The target was a DUF5071 domain-containing protein from Bacillales, possibly a single domain of the full protein, with the sequence: MDHLREYLPKDKHDFESVAVLKGLEREKITELIPNLLEWLRDMNWPIAAEIARLLLRYPEEVIPHLWMVLRSGDEIWKYWCLEYLVGELPRIHFLVFKEELERIANQPTRGEELEEVHSAARRVLEFFGTN

The starting design was a minibinder of 63 residues: MKRRRGRSEEEAIEEAYRALAEAFPDADEESIRRLLEAVIEVNPRLYEEIAEAGKKLLKELRQ

Modelled complex:
């Protein structure tokens, strides 16, 4: 793990590191997923969208980490992960999240309601329900 | 008992695999198994939910 940290972006403008990450072997990139997912805490960070697209190349491997986000207390992080990751998954992978998204959409916690996580969940459910 | 360690769990996993494979014929076996392995690592209840979703999709496709 320590030798792989050299591949992580150094700051929010480090597109060169993101380009290098796109060429990494699956085994290496999957060890970095938790660190890469941190960049989705704020999608206003310049490299965040490219990192989200990179993570979507590993839809199985991101699932455990997305669940950790959904169980976290960071409602803004949940919002962005729903919009940029869960909502972009293949339908078979989306099924993993369907019941939890229904809970968020219908019975949000106060934090989820305040940060409009329930609205994001509803948009994702509607998208997969029309496809 | 050879399958006692999660006998019903193993049956649920196999049922989930078959339901997903039938509902998503273009998905390759390795991808489905990696998906199920990731789900089991997170929460055993999730593979039951996936199995139910797969069965529901199969029922809808047969209509």
């Amino acid at each position: 793990m320590d030798h792989l940290r050299e591949y992580l972006p150094k700051d929010k403008h480090d597109f060169e590191s993101v380009a290098v990450l796109k060429g990494l072997e699956r085994e290496k990139i999957t060890e970095l997923i938790p660190n890469l997912l941190e960049w989705l805490r704020d999608m206003n960070w310049p490299i965040a969208a490219e990192i989200a697209r990179l993570l979507l190349r590993y839809p199985e491997e991101v699932i455990p980490h997305l669940w950790m986000v959904l169980r976290s207390g960071d409602e803004i992080w949940k919002y962005w992960c729903l919009e940029y990751l869960v909502g972009e998954l293949p339908r078979i992978h989306f099924l993993v999240f369907k019941e939890e998204l229904e809970r968020i959409a219908n019975q949000p916690t106060r934090g989820e309601e305040l940060e409009e996580v329930h609205s994001a969940a509803r948009r994702v459910l509607e998208f997969f329900g029309t496809n | 008992m050879k399958r006692r360690r999660g006998r019903s769990e193993e049956e649920a996993i196999e049922e989930a695999y078959r339901a997903l494979a039938e509902a998503f014929p273009d998905a390759d076996e390795e991808s489905i198994r990696r998906l199920l392995e990731a789900v089991i690592e997170v929460n055993p209840r999730l593979y039951e939910e996936i199995a139910e979703a797969g069965k529901k999709l199969l029922k809808e496709l047969r209509q």

The site lay on the target's helices, where a nonpolar surface formed by P64, W67, I92, L95 and V96 was bordered by charged residues such as E60, R91 and E99. From the binder, L20 in helix 1 and F24 in a loop met target I92. Helix 2 presented L35, A38, V39 and V42, while its R34 formed salt bridges with target E60 and E61. Helix 3 contributed L46, E49, I50, A53 and L57.

All structures and binding changes described here were computed, and none was measured. Each variant was built on the current lead, initially the starting design, and compared with it. Mutations always refer to the binder.

The V39I variant was predicted to come out behind the starting design. V39, in helix 2, had packed against target V96, but with isoleucine there the binder could not be placed with confidence. The two side chains are similarly greasy and both branch near the backbone, so the extra carbon may simply have lacked room. Valine was retained.

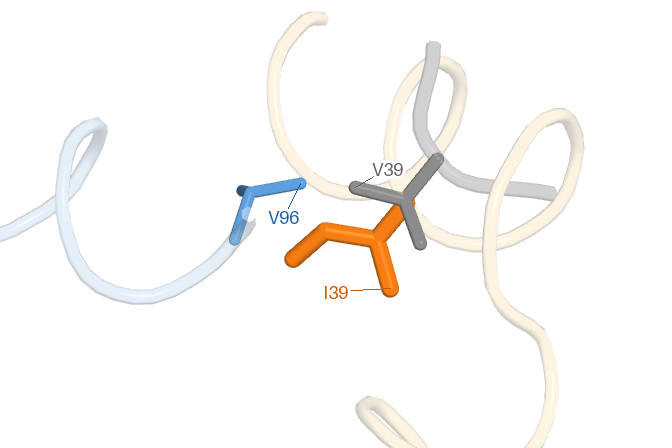
The V39I mutation beside target V96, with the old side chain in gray, the new one in orange and target residues in blue, as in all the close-ups. Throughout, dashed lines are the polar contacts of just the one model drawn; the text follows the consensus of the predictions, so the two can differ.

Modelled in complex with the target, L57E appeared to be a stronger binder. The leucine in helix 3 had rested on target L95. Glutamate kept that contact, lay against target R91 and formed a salt bridge with it; elsewhere, binder E41 came against target P64. Glutamate has a short nonpolar stem and a charged tip, which plausibly suited a position between a leucine and an arginine. This variant became the current lead.

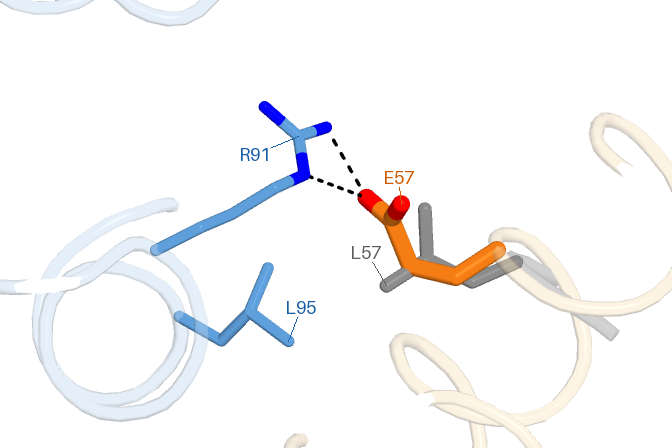
The L57E mutation with target R91 and L95.

With A38L and E49H together, the binder's predicted hold on the target was weaker. In the lead, A38 of helix 2 sat against target I63 and P64, and E49 of helix 3 touched the like-charged target E99. The variant gave no reliable binding geometry. Leucine may have crowded a space suited to alanine, although the histidine could also have been responsible. Neither mutation was kept.

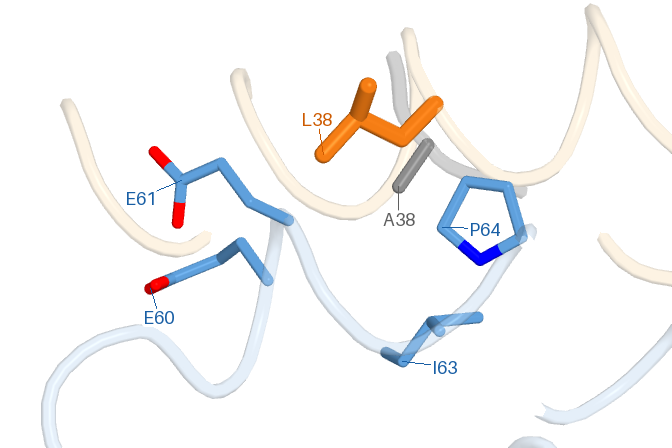
The A38L mutation with target E60, E61, I63 and P64.

V39I, now tried on the lead containing E57, was again expected to fall behind. This time a complex could be modelled, and the isoleucine leaned on target I63 instead of V96. Binder L35 lost its contact with target H93, and binder E41 its contact with target P64. These changes suggested that the larger side chain disturbed the seating of helix 2, and valine stayed.

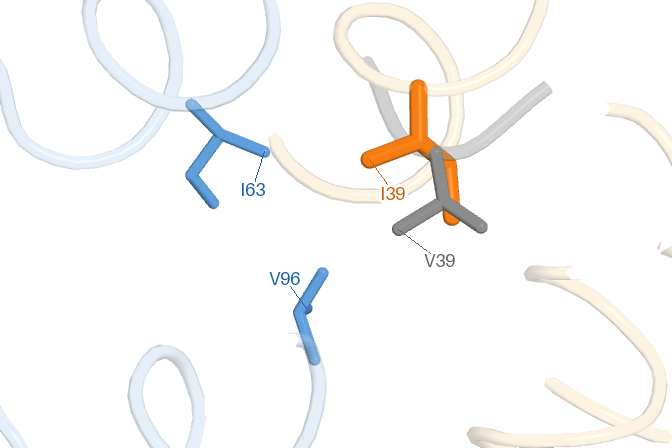
The V39I mutation with target I63 and V96.

The variant combining E49I and K56E, both in helix 3, seemed no different as a binder in the model. Each mutation removed a pairing of like charges, binder E49 with target E99 and binder K56 with target K98. However, I49 only grazed E99, and E56 found no consistent partner. Relief of repulsion may have been offset by lost packing, or may have mattered little. The lead was unchanged.

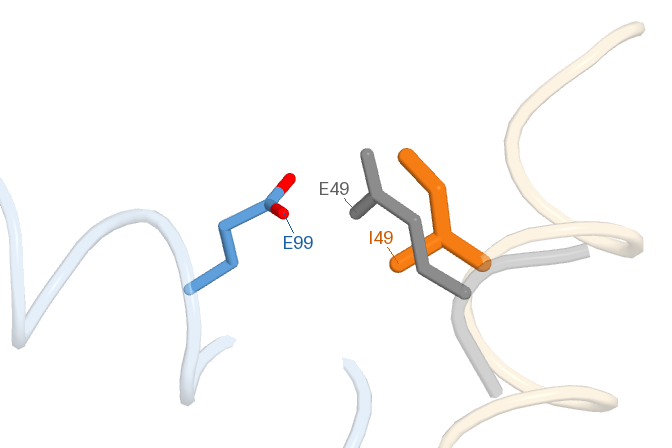
The E49I mutation beside target E99.

In the E60R variant, the computed hold on the target was essentially unchanged. The binder's E60, in helix 3, had made no lasting contact, and the arginine replacing it came near target R91. Two nearby positive charges might be expected to repel, but long, flexible side chains at the edge of an interface can be screened by water. The mutation was not adopted.

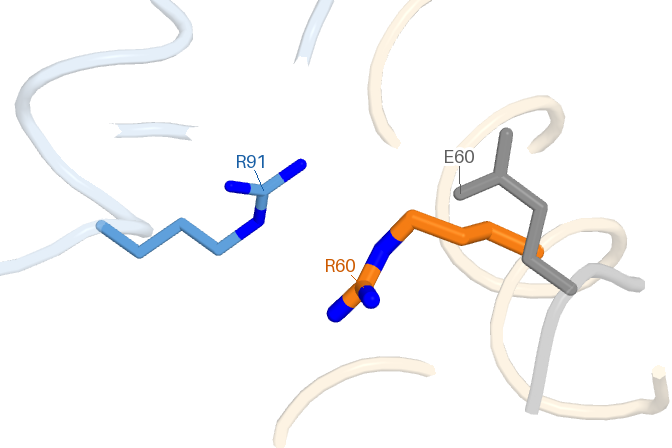
The binder's E60R mutation near target R91.

V39N was predicted to finish far behind the current lead. The packing of valine on target V96 gave way to a complex with no dependable arrangement. Asparagine is close to valine in size, but its amide needs hydrogen-bond partners, which a nonpolar surface does not offer. Together with the isoleucine results, this suggested that position 39 was sensitive to both polarity and size. V39 remained.

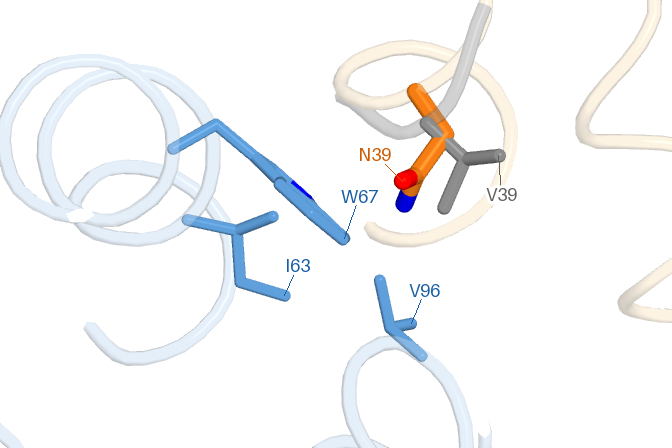
The V39N mutation with target I63, W67 and V96.

When L35F and E57Y were modelled together, the result appeared to be a much weaker binder. L35 had fitted against target I92, H93 and V96, while E57 had touched target L95 and paired with R91. The double mutant had no well-defined position on the target. A rigid phenyl ring may have fitted poorly in place of leucine, but the salt bridge was removed at the same time, so the causes could not be separated. Both mutations were discarded.

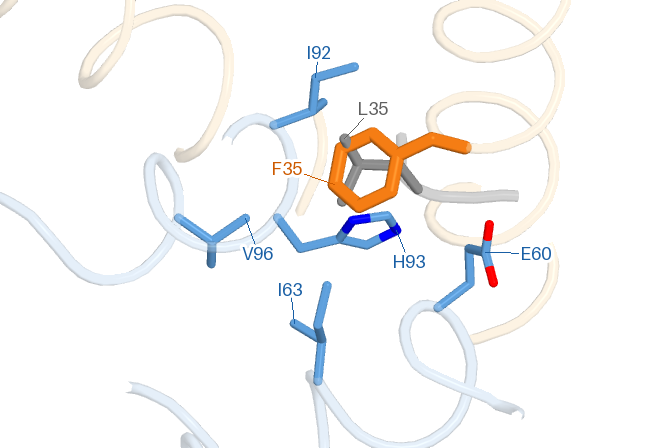
The L35F mutation with target E60, I63, I92, H93 and V96.

With E48P and E52R, the binder's hold was predicted to be stronger. Neither glutamate, both in helix 3, had engaged the target steadily. P48 did not either, but R52 formed a salt bridge with target E99. That bridge was the most visible explanation, although proline near the start of a helix can also influence the backbone, and neither mutation was tested alone. Both were carried into the new lead.

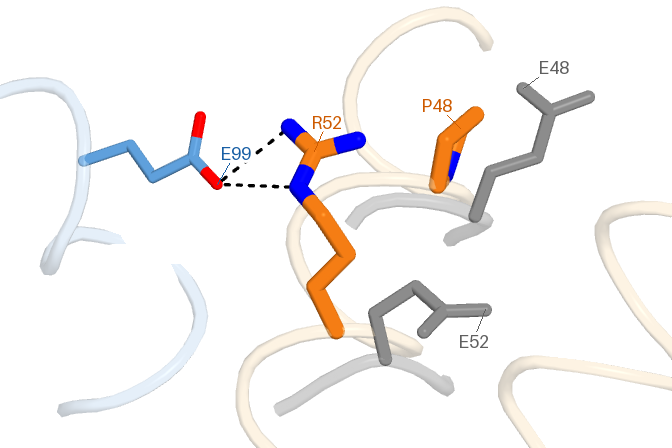
The E52R and E48P mutations, shown with target E99.

F24Y was expected to fall well short of the current lead. Tyrosine at this loop position touched target R91, I92 and L95, just as phenylalanine had, but the salt bridge from binder R34 to target E60 disappeared. The added hydroxyl may have been awkward to accommodate and shifted the binder, though the contacts did not fully explain so large a loss. Phenylalanine was kept.

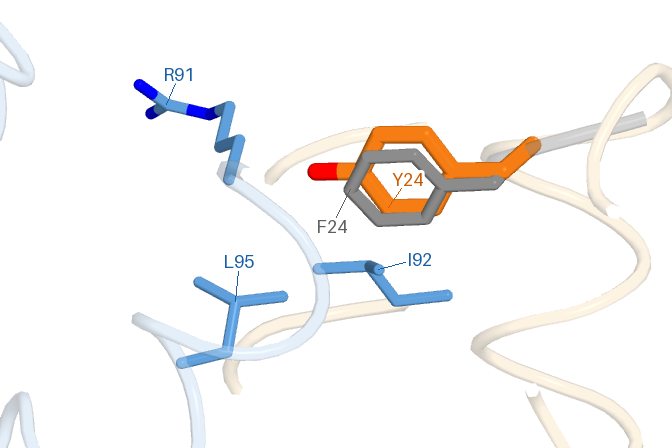
The F24Y mutation with target R91, I92 and L95.

The modelled variant carrying E41A and L46I looked a far weaker binder. Shortening E41 in helix 2 removed its contact with target P64, while I46 in helix 3 still lay against target W67, as leucine had. Either the lost packing or the different branching of isoleucine against the flat tryptophan ring could have been costly. The lead kept both original residues.

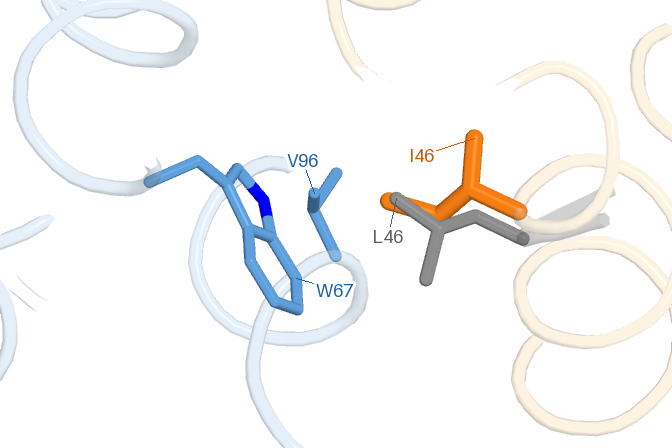
The L46I mutation with target W67 and V96.

In the L35M variant, the predicted grip on the target was much weaker. Leucine had nestled against target I92, H93 and V96, whereas methionine left the binder's placement uncertain. Methionine is also hydrophobic, but it is unbranched and more flexible, so the shape of leucine probably mattered as well as its greasiness. The mutation was rejected.

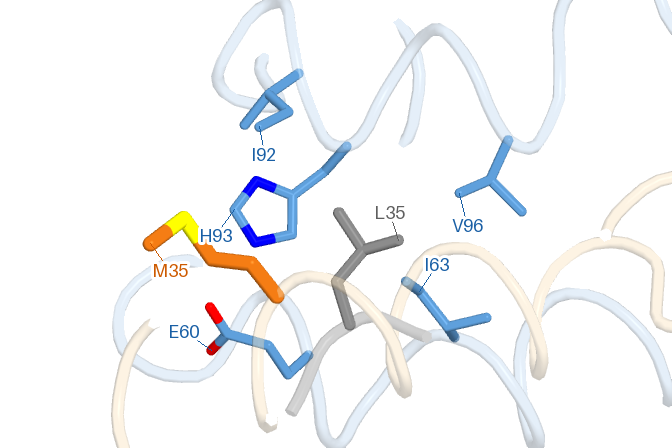
The L35M variant laid onto the lead's pose, with target E60, I63, I92, H93 and V96.

K56E on its own was predicted to come out ahead of the current lead. Lysine had placed a positive charge near target K98, and glutamate turned that repulsion into a salt bridge, despite approaching the negative target E102. The same mutation had formed no such bridge when paired with E49I. Since E49 was now intact and P48 and R52 were present, its value may have depended on its neighbours in helix 3. E56 joined the lead.

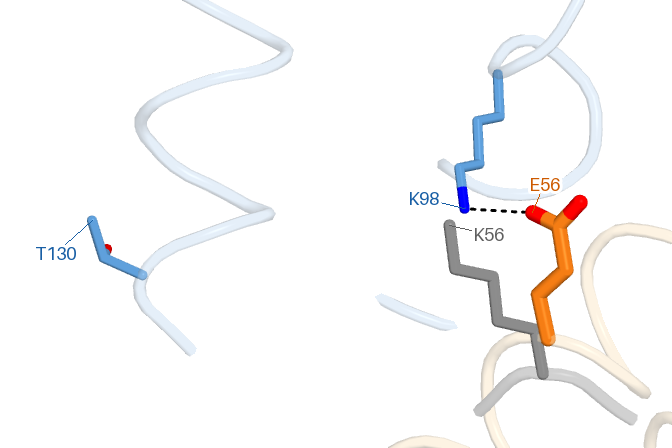
The K56E mutation with target K98 and T130.

Modelled with the target, the combination of L20Y and V39W was seemingly a much weaker binder. L20 had packed on target I92 and V39 on target V96, and with aromatic rings at both positions no convincing complex emerged. Tryptophan was a likely source of crowding where even isoleucine had been unfavorable, but the effect of the tyrosine was not isolated. Neither was carried forward.

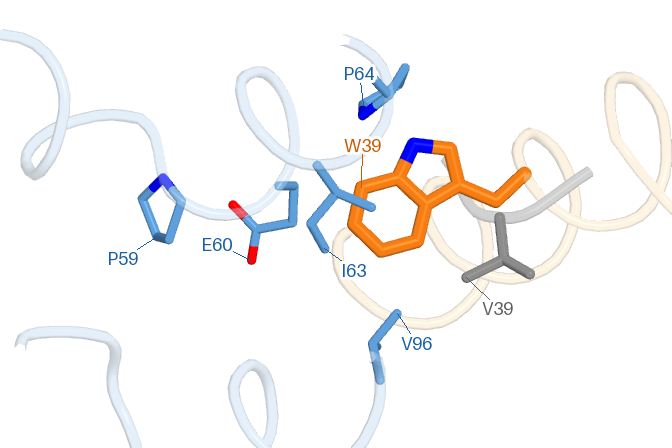
The V39W mutation, with the variant laid onto the lead's pose, among target P59, E60, I63, P64 and V96.

With L46W, the binder's computed hold was far weaker. The tryptophan still packed on target W67, binder A38 gained a contact with target I63, and binder E56 moved away from the like-charged target E102. These contacts did not account for the loss. One possibility was that the bulky ring fitted W67 less closely than leucine and altered the seating of the helices. L46 stayed in place.

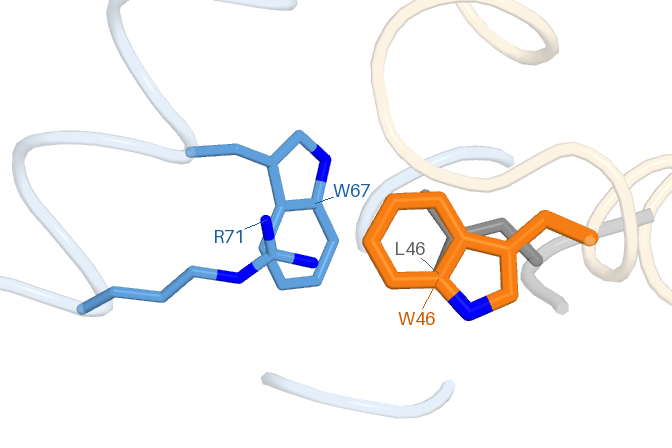
The L46W mutation with target W67 and R71.

L35M, tested on the lead that now included E56, was once more expected to trail by a wide margin. The leucine's contacts with target I92, H93 and V96 again gave way to an unresolved binding mode. The added salt bridge on helix 3 apparently could not compensate for altered packing on helix 2, and leucine was retained.

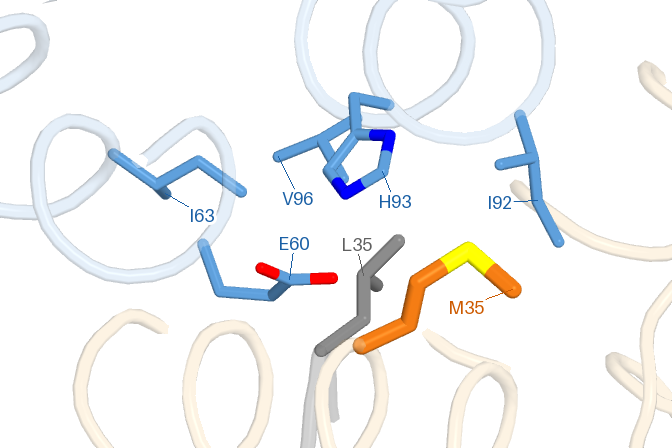
The L35M variant superimposed on the lead's pose, with target E60, I63, I92, H93 and V96.

The E57Y variant appeared, in its modelled complex, to be a stronger binder. In the lead, E57 lay against target R91 and formed a salt bridge with it. Tyrosine kept the packing and replaced the bridge with a hydrogen bond. An aromatic ring offers arginine a broad surface, which may have outweighed the lost charge. The result also pointed to L35F as the likelier cause of the earlier double mutant's decline, although the background had since changed. Y57 entered the lead.

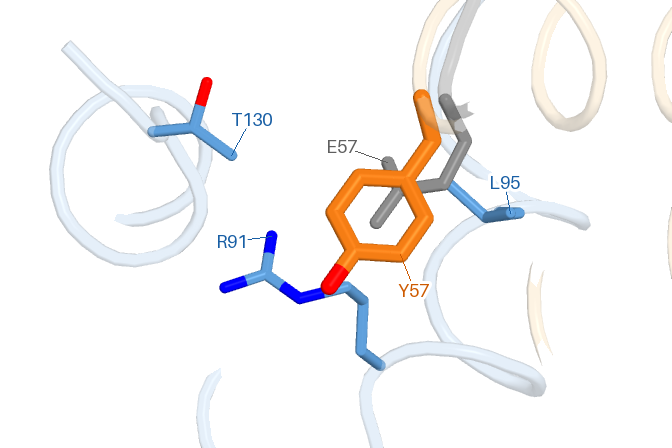
The E57Y mutation with target R91, L95 and T130.

With A21K and Y57E together, the predicted hold on the target was much weaker. Position 21, in helix 1, had no stable target contact as either alanine or lysine. E57 regained its salt bridge with target R91 at the expense of tyrosine's hydrogen bond. Undoing the previous gain probably explained part of the loss, and the lysine may have added to it indirectly. The lead kept A21 and Y57.

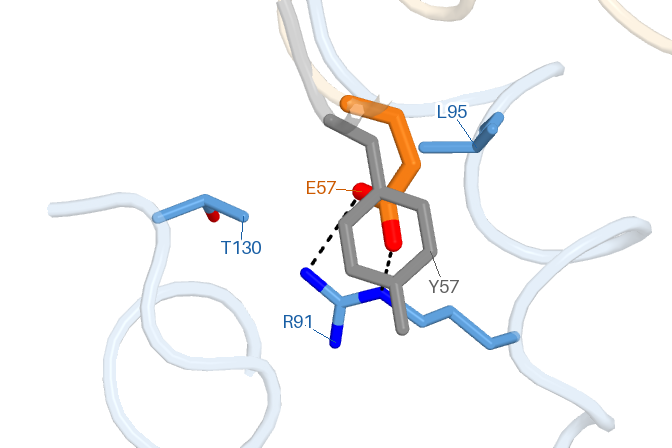
The Y57E mutation with target R91, L95 and T130.

N43V was predicted to place far behind the current lead. N43, in the loop between helices 2 and 3, only brushed target R71, yet with valine the complex could not be modelled reliably. So slight a contact hardly explained the result. Asparagine often stabilizes turns and helix ends, and valine may have disturbed the loop that positions binder V42 and L46 against target W67. The mutation was not kept.

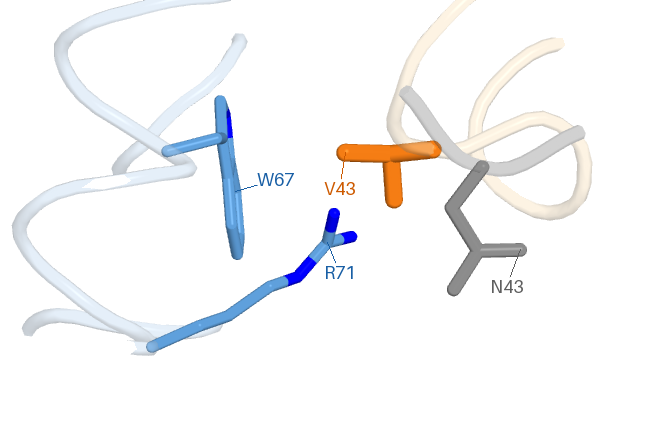
The N43V mutation with target W67 and R71.

The best design overall therefore carried E48P, E52R, K56E and L57Y relative to the start, all in helix 3. It was predicted to bind far better than the starting design, and its interface was modelled with confidence. Its sequence was: MKRRRGRSEEEAIEEAYRALAEAFPDADEESIRRLLEAVIEVNPRLYPEIARAGKEYLKELRQ

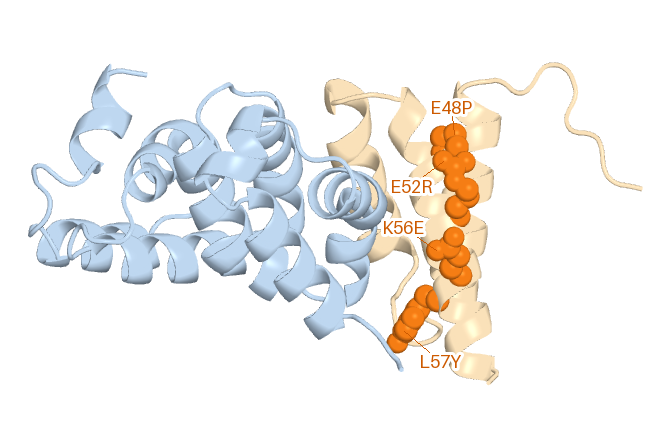
The whole final complex, with the target in pale blue, the binder in pale orange and the side chains that differ from the start as orange spheres.

For this target, the predictions favored a closely fitted nonpolar core. Binder L35 lay against target I92, H93 and V96, V39 against V96, F24 against R91, I92 and L95, and L46 against W67, with support from L20, A38, V42, I50 and A53. They disfavored extra bulk or polarity at positions 24 and 39, methionine at 35 and tryptophan at 46, and they favored keeping asparagine in the loop at 43. Larger residues at 20 and 38 also fared poorly, though only in combination with other mutations.

Around that core, the predictions favored side chains that complemented the target's charges: arginine at 34 for target E60, arginine at 52 for target E99 (introduced together with P48), and glutamate at 56 for target K98. At position 57, facing target R91, glutamate was preferred to leucine and tyrosine to glutamate. The favored approach was to preserve the shapes of the core residues and add specific polar partners along the rim.